# Fitting a nanobody to the growth inhibitor PemK

The target is PemK, a growth inhibitor from the bacterium Pseudoroseomonas rhizosphaerae, and the sequence used here may be just one domain of it. The binding site spans a strand, neighboring loops and helical surface, mixing nonpolar patches with charged side chains. The binder is a 123-residue nanobody with three binding loops, CDR1 to CDR3.

Target sequence: MFRYDYLWAREEASGNRRGLKQRPSCVILALGAGQAVYLAISHEPPREGQVAVEIPPEVRTIAGLDGARQWVVVSEFNFDRHGPRLVAIPGRRGQKRYGTLPPSFFEEVKSAFLAQRKAGTQKKVDRTKDAA

Starting nanobody: QVQLQESGGGLVQAGGSLRVSCAASGRSISTFSMAWFRQAPGKEREFLAAMNRDGRTDYGDSVRGRFTISRDYAKNSVDLQLDGLRPEDTAVYYCAATRITTNLDNEDLYKYWGQGTQVTVSS

The predicted pose of the binder on its target:
């Protein structure tokens, strides 16, 4: 997981090209040409129309997240080059990477992501042409 | 991981009641949304009821008012009370779990499933 300048689909629809807040984000796919799929992690319960997987307490600890309730949103994603929008985690000496999700929880997120793709309701935000 | 095992199925006459139970092991149900589905032979799986980890419930239209979902944290279990049973309620009843809190009627969002318990309603 990385700290990333995630852009919500609703923010993009409002004309924004940068997220209002940098946040922990899960890389669900690493693609060719240095591209990746990012899923946002949020402290807010999913809004209407959102689907999200809650991160259990033990996984939050392993991943280096805080102890508050948090969700991986799977109903939307950013498609981007890996690197330009990664940002330093405050207080971690320039480190951009959180801990790794346990494989069993990563498979829960992946299953939910694929179910949303099958439903045809996922929102994609394409950032591969955005400036660094 | 969470393992789910249903029990309490059986034969009951039309108009009768039955309680099916889902025992969870390996993890506490406190971080899961829990649901019941059923499947009759030759039919697609049908959503019956769900309760998210915050206690909010949802029911399928065919069973609303007749079926009641509940949790017992001490037993780490989720029950479905089946009242006013009809022959068309005959099916295998499945328990399922997910860490998702919305769209709980969508079976594709459930990662963990029990093996099912048969409920048979005679006319």
């Amino acid at each position: 997981m990385f700290r990333y300048d995630y852009l919500w689909a609703r923010e993009e629809a409002s004309g924004n090209r940068r997220g209002l807040k940098q946040r922990p984000s899960c890389v669900i796919l690493a693609l060719g040409a240095g591209q990746a799929v990012y899923l946002a992690i949020s402290h807010e319960p999913p809004r209407e129309g959102q689907v999200a997987v809650e991160i259990p307490p033990e996984v939050r600890t392993i991943a280096g997240l805080d102890g508050a309730r948090q969700w991986v949103v799977v109903s939307e994603f950013n498609f981007d080059r890996h690197g330009p929008r990664l940002v330093a985690i405050p207080g971690r000496r320039g480190q951009k990477r959180y801990g790794t999700l346990p494989p069993s929880f990563f498979e829960e997120v992946k299953s939910a992501f694929l179910a949303q793709r099958k439903a045809g309701t996922q929102k994609k935000v394409d950032r591969t042409k955005d400036a660094a | 991981q969470v393992q789910l095992q249903e029990s309490g199925g059986g034969l009951v006459q039309a108009g009768g009641s039955l309680r099916v139970s889902c025992a969870a092991s390996g993890r506490s149900i406190s971080t899961f949304s829990m649901a019941w589905f059923r499947q009759a032979p030759g039919k697609e799986r049908e959503f019956l009821a769900a309760m998210n980890r915050d206690g909010r419930t949802d029911y399928g239209d065919s069973v609303r008012g007749r079926f009641t979902i509940s949790r017992d944290y001490a037993k780490n279990s989720v029950d479905l009370q089946l009242d006013g049973l009809r022959p068309e309620d005959t099916a295998v009843y499945y328990c399922a779990a997910t860490r998702i809190t919305t769209n709980l009627d969508n079976e594709d969002l459930y990662k963990y499933w029990g093996q099912g318990t048969q409920v048979t309603v005679s006319s």

Residues are numbered sequentially along each chain, not by an antibody scheme. Every structure and outcome here comes from computational prediction, not measurement. Each round makes one or two substitutions in the parent sequence, meaning the best design so far, and is judged against it.

## CDR3 at the target's loop

Round 1 makes T102V. The binder's Thr102, in CDR3, hydrogen bonds to the backbone of the target's Gln50. Carrying T102V, the binder is predicted to bind worse than the parent sequence. Val102 only grazes Gln50. Valine has nearly threonine's shape but a methyl in place of the hydroxyl, so the missing hydrogen bond is the likely cost.

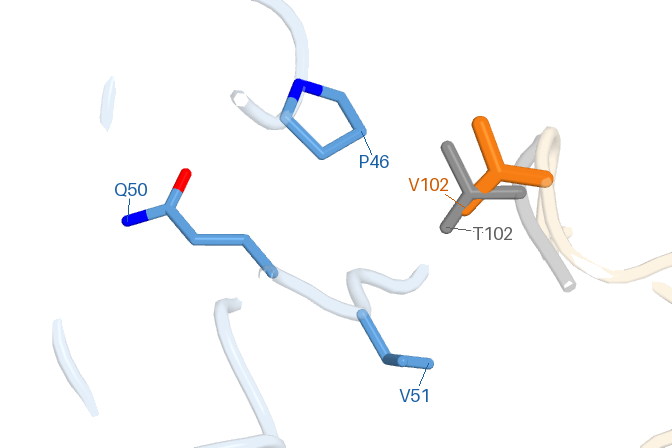
T102V near the target's Pro46, Gln50 and Val51, with the old side chain in gray, the new one in orange and target residues in blue. The close-ups each come from a single predicted structure, whose polar contacts are dashed; a bond that most other predictions lack is treated as absent in the text.

Round 2 tries T102F, trading the same hydrogen bond for an aromatic ring, and modeled binding drops. Phe102 rests against the target's Pro46, and the binder's Gln1 gains contact with the target's Ser104. Rings often sit well on proline, but these gains apparently do not repay the lost bond.

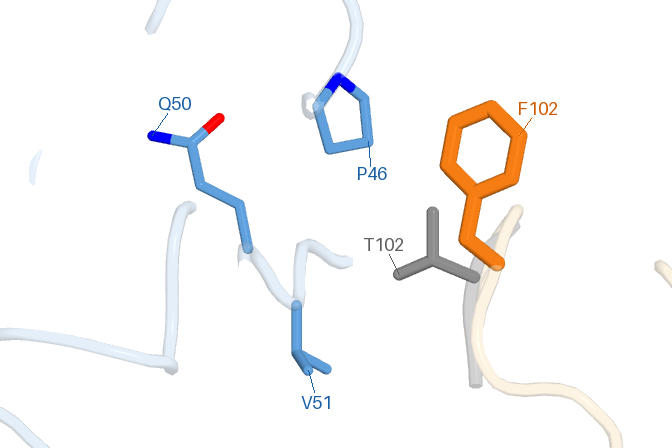
T102F with the target's Pro46, Gln50 and Val51.

Round 3 replaces that threonine, and its link to Gln50, with isoleucine. In the T102I variant, the binder's predicted hold is much weaker. Ile102 just brushes the target's Pro46, Arg47 and Gln50, seemingly offering neither a hydrogen bond nor useful packing.

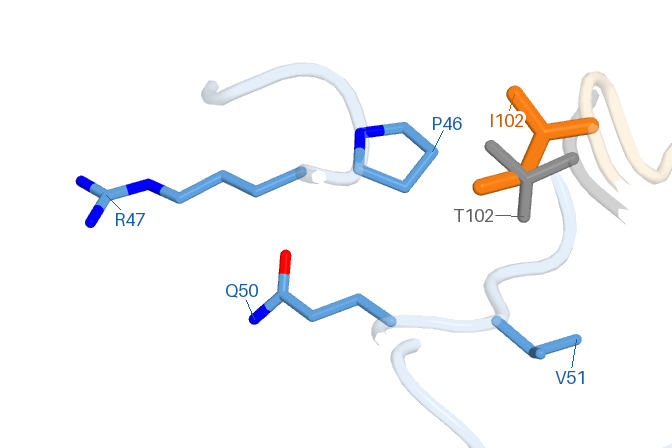
T102I with the target's Pro46, Arg47, Gln50 and Val51.

## The three CDRs around the target's strand

Round 4 combines R99Y and T102S, both in CDR3. The binder's Arg99 makes a backbone-to-backbone hydrogen bond with the target's strand residue Glu54, lies against Pro56 and forms a salt bridge with Glu108, while Thr102 holds the Gln50 backbone. The modeling suggests that the pair greatly loosens binding. No reliable bound structure emerges. Serine keeps a hydroxyl whereas tyrosine gives up the charge, which casts suspicion on R99Y, but this round cannot separate them.

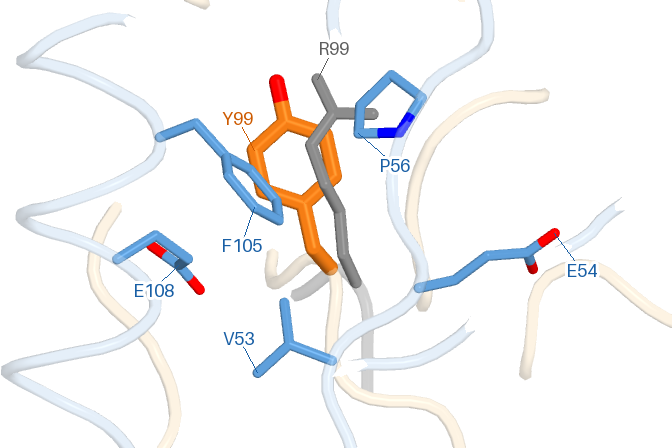
R99Y with the target's Val53, Glu54, Pro56, Phe105 and Glu108.

Round 5 makes R53M and T101K. In CDR2, Arg53 packs against the target's Glu54 and Arg69, forming a salt bridge with the first despite the like charge of the second. In CDR3, Thr101 lightly touches the target's Pro46, Ala52 and Trp71. For predicted binding, the combination is very harmful. The binder cannot be placed with confidence, so either the removed salt bridge or the long, charged lysine could be responsible.

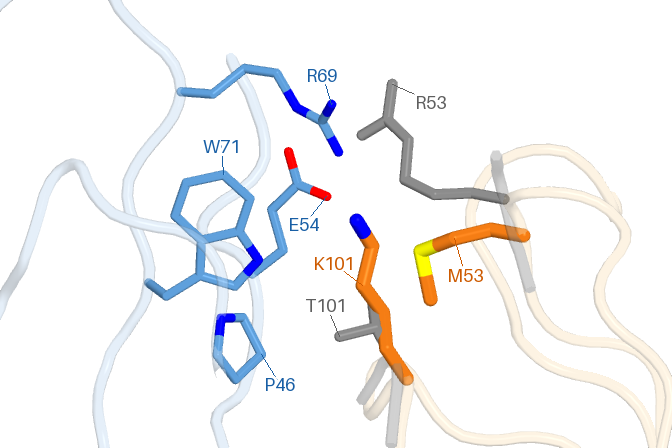
T101K and R53M with the target's Pro46, Glu54, Arg69 and Trp71.

Round 6 pairs R53N with T102R, changing the binder residues that engage the target's Glu54 and Gln50. With both, the binder is expected to bind worse than the parent sequence. Asn53 hydrogen bonds to the target's Glu54, while Arg102 bonds to the Pro46 backbone and lies against Arg47. A neutral hydrogen bond may be a poor replacement for a salt bridge, and two arginines may make uneasy neighbors, but neither effect is isolated.

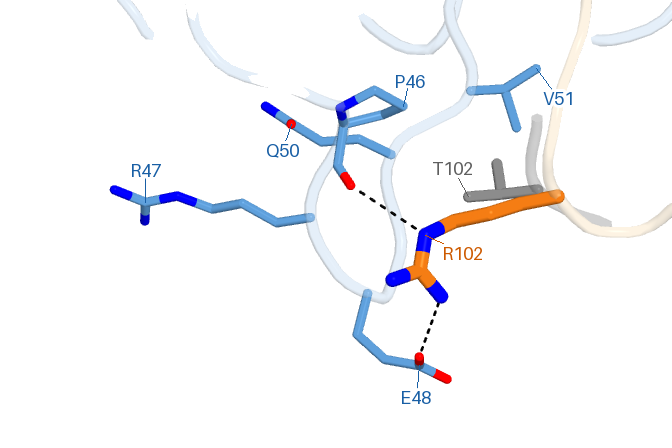
T102R with the target's Pro46, Arg47, Glu48, Gln50 and Val51.

Round 7 tries R99G alone, removing the side chain that reaches the target's Pro56 and Glu108. Binding falls sharply, per the model, and there is no dependable pose to inspect. Glycine could still make the backbone bond to the target's Glu54, but it probably leaves CDR3 floppier as well as without the salt bridge.

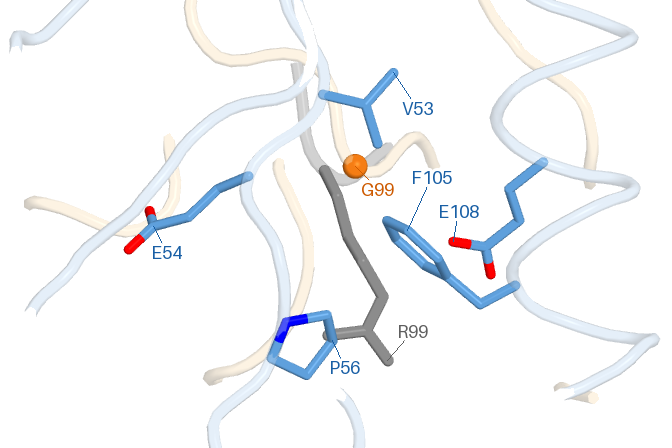
R99G with the target's Val53, Glu54, Pro56, Phe105 and Glu108.

Round 8 moves to CDR1 with T31L, where the binder's Thr31 only skims the target's Pro57. In this variant, the computed hold is far weaker. The prediction settles on no clear complex, and so light an original contact does not explain why.

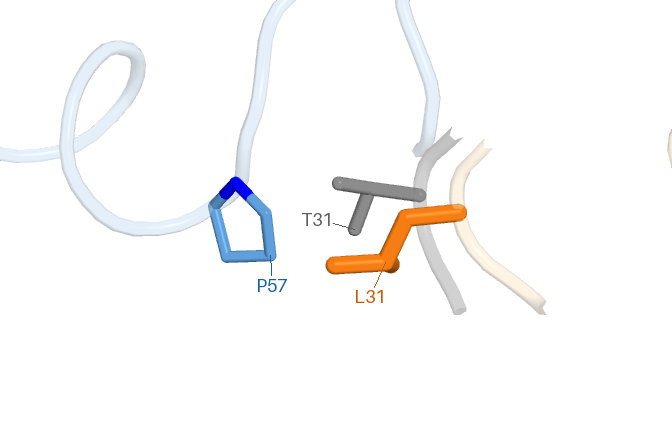
T31L with the target's Pro57.

Round 9 makes D54E in CDR2, where the binder's Asp54 forms a salt bridge with the target's Arg69. The modeling suggests that D54E loosens binding a great deal. No trustworthy arrangement is found. Glutamate keeps the charge and adds just one methylene, so the contacts offer no clear explanation.

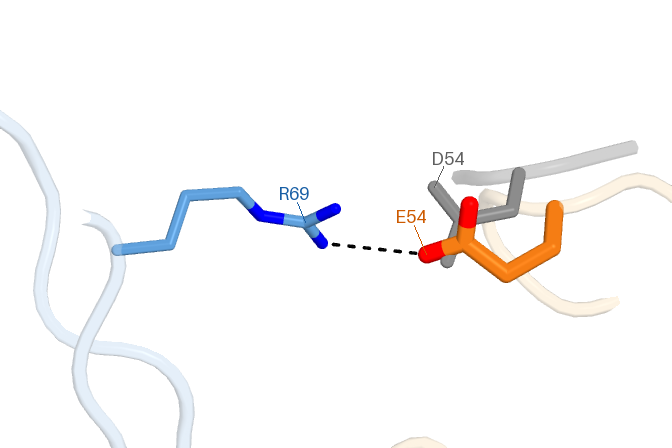
D54E with the target's Arg69.

Round 10 makes R99L, putting a nonpolar side chain where arginine meets the target's Glu54, Pro56 and Glu108. For predicted binding, it is severely harmful. The binder's placement is again uncertain. Leucine, glycine and tyrosine all lack arginine's positive charge, which suggests that the bridge to Glu108 matters and that bulk cannot replace it.

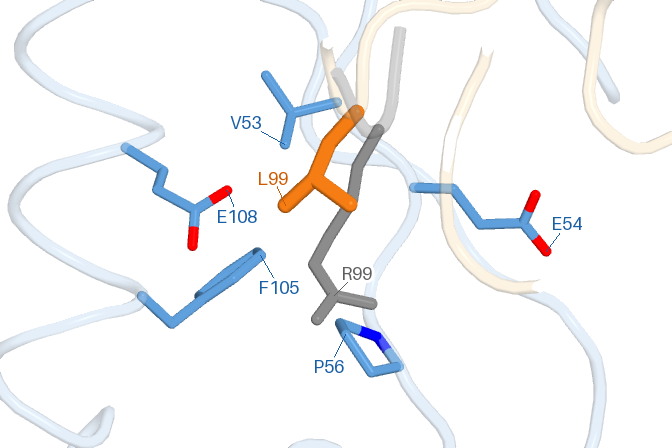
R99L with the target's Val53, Glu54, Pro56, Phe105 and Glu108.

## Between the target's helix and strand

Round 11 makes K111F near the end of CDR3, where the binder's Lys111 hydrogen bonds to the target's helical Ser111. Carrying K111F, the binder is predicted to bind better, and this becomes the parent sequence. Phe111 lies across the target's Glu107, Glu108 and Ser111. Even acidic residues have nonpolar stems, and covering them with a ring may be worth more than a flexible lysine's hydrogen bond.

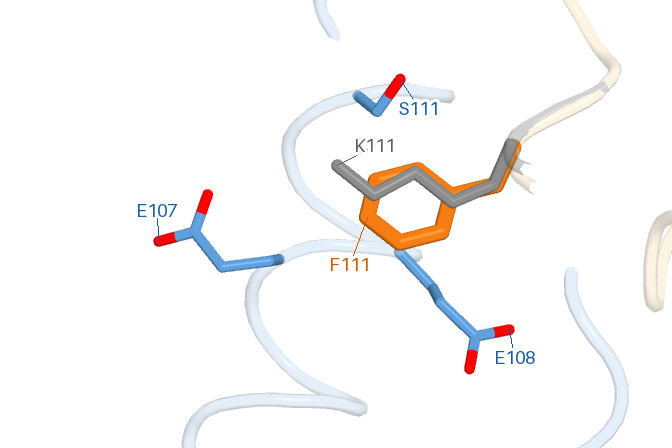
K111F with the target's Glu107, Glu108 and Ser111.

Round 12 tries T102V on this new parent, where Thr102 still bonds to the target's Gln50 backbone. Modeled binding drops. Val102 now packs against the target's Val51, while the binder's Asp108 loses its packing against the target's Lys118. As in round 1, the absent hydroxyl is the likeliest cause.

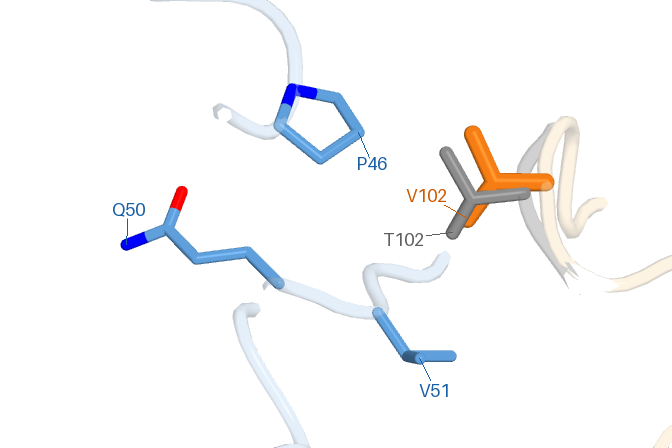
T102V with the target's Pro46, Gln50 and Val51.

Round 13 makes I100L in CDR3, where the binder's Ile100 nestles against the target's Val51 and Val53. In the I100L variant, the predicted hold is much weaker. No convincing complex forms. Leucine is the same size but branches one carbon farther from the backbone, so this nonpolar spot may be sensitive to shape.

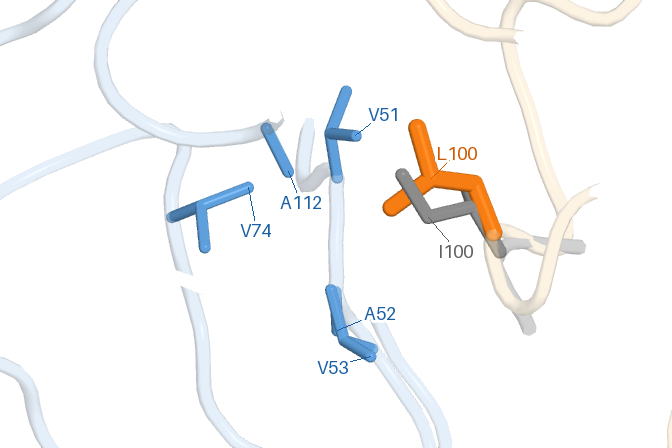
I100L with the target's Val51, Ala52, Val53, Val74 and Ala112.

Round 14 makes I100V, trimming one carbon from the same side chain on Val51 and Val53. The modeled complex suggests that I100V tightens binding, and it joins K111F in the parent sequence. Val100 only lightly touches the target's Val51, Ala52, Val53 and Ala112, but the binder's Leu109 gains packing against Ala112. Unlike leucine, valine keeps isoleucine's branch next to the backbone, and its smaller size may let the loop settle closer to the helix.

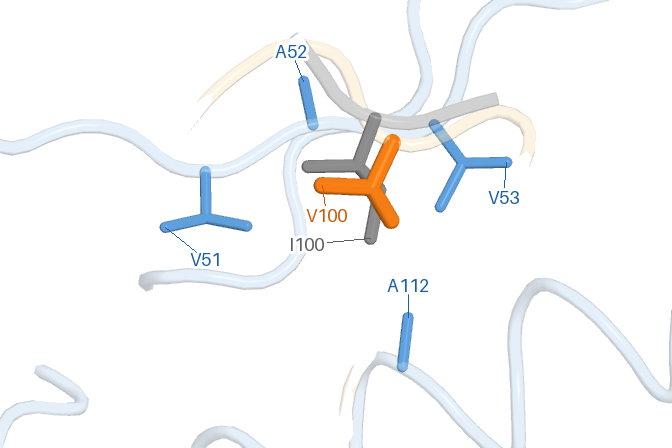
I100V with the target's Val51, Ala52, Val53 and Ala112.

Round 15 combines D54E with Y112W. The binder's Asp54 pairs with the target's Arg69, and Tyr112, in CDR3, both hydrogen bonds to and packs against the target's Glu108. For predicted binding, the pair is beneficial, and both are kept. The binder's Glu54 preserves the salt bridge, and Trp112 packs on Glu108 without the hydrogen bond. The binder's Arg53 loses packing against the target's Glu54 and Arg69, and Arg99 loses it against Phe105.

The broader ring may cover the helix better, but neither substitution can be credited alone. D54E fared very badly on the starting sequence, so its effect may depend on the other changes present.

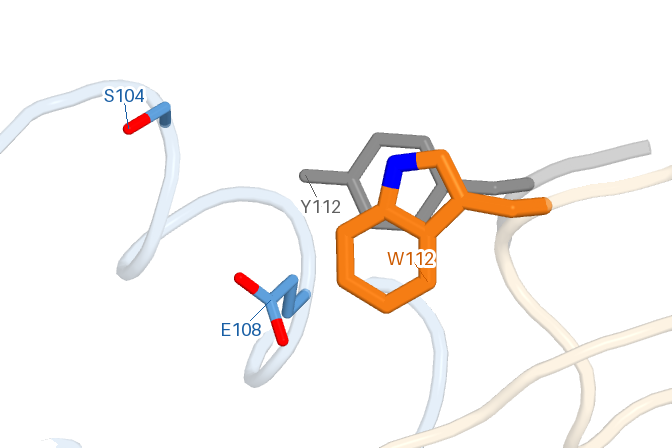
Y112W with the target's Ser104 and Glu108.

## The whole interface

The best design overall carries D54E, I100V, K111F and Y112W. It is predicted to bind far better than the starting nanobody, and its modeled interface is a confident one.

Final nanobody: QVQLQESGGGLVQAGGSLRVSCAASGRSISTFSMAWFRQAPGKEREFLAAMNREGRTDYGDSVRGRFTISRDYAKNSVDLQLDGLRPEDTAVYYCAATRVTTNLDNEDLYFWWGQGTQVTVSS

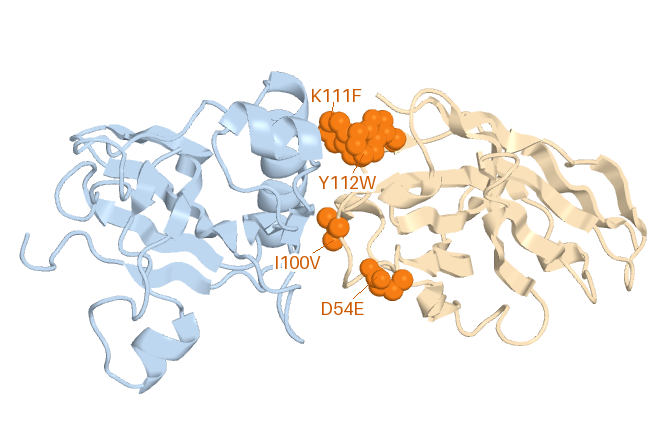
The final complex, with the target in pale blue, the binder in pale orange and side chains that differ from the start as orange spheres.

The predictions favor a binder that matches this target's charges. Arg99 looks central, bridging to the target's Glu108 while its backbone pairs with the target's strand. In CDR2, the best design keeps Arg53 opposite the target's Glu54 and an acidic residue at 54 opposite Arg69, though aspartate and glutamate are not freely interchangeable. Salt bridges from the binder's Arg27 to Glu58 and Asp108 to Lys118 also persist, but neither position was varied.

The predictions also favor threonine at binder position 102, bonded to the Gln50 backbone, and a small, beta-branched nonpolar side chain at 100, with Leu109 packed nearby. Against the helix, they favor phenylalanine at 111 and, on less direct evidence, tryptophan at 112. They argue against removing the charge at 99, making 102 nonpolar, or placing leucine at 31 or 100.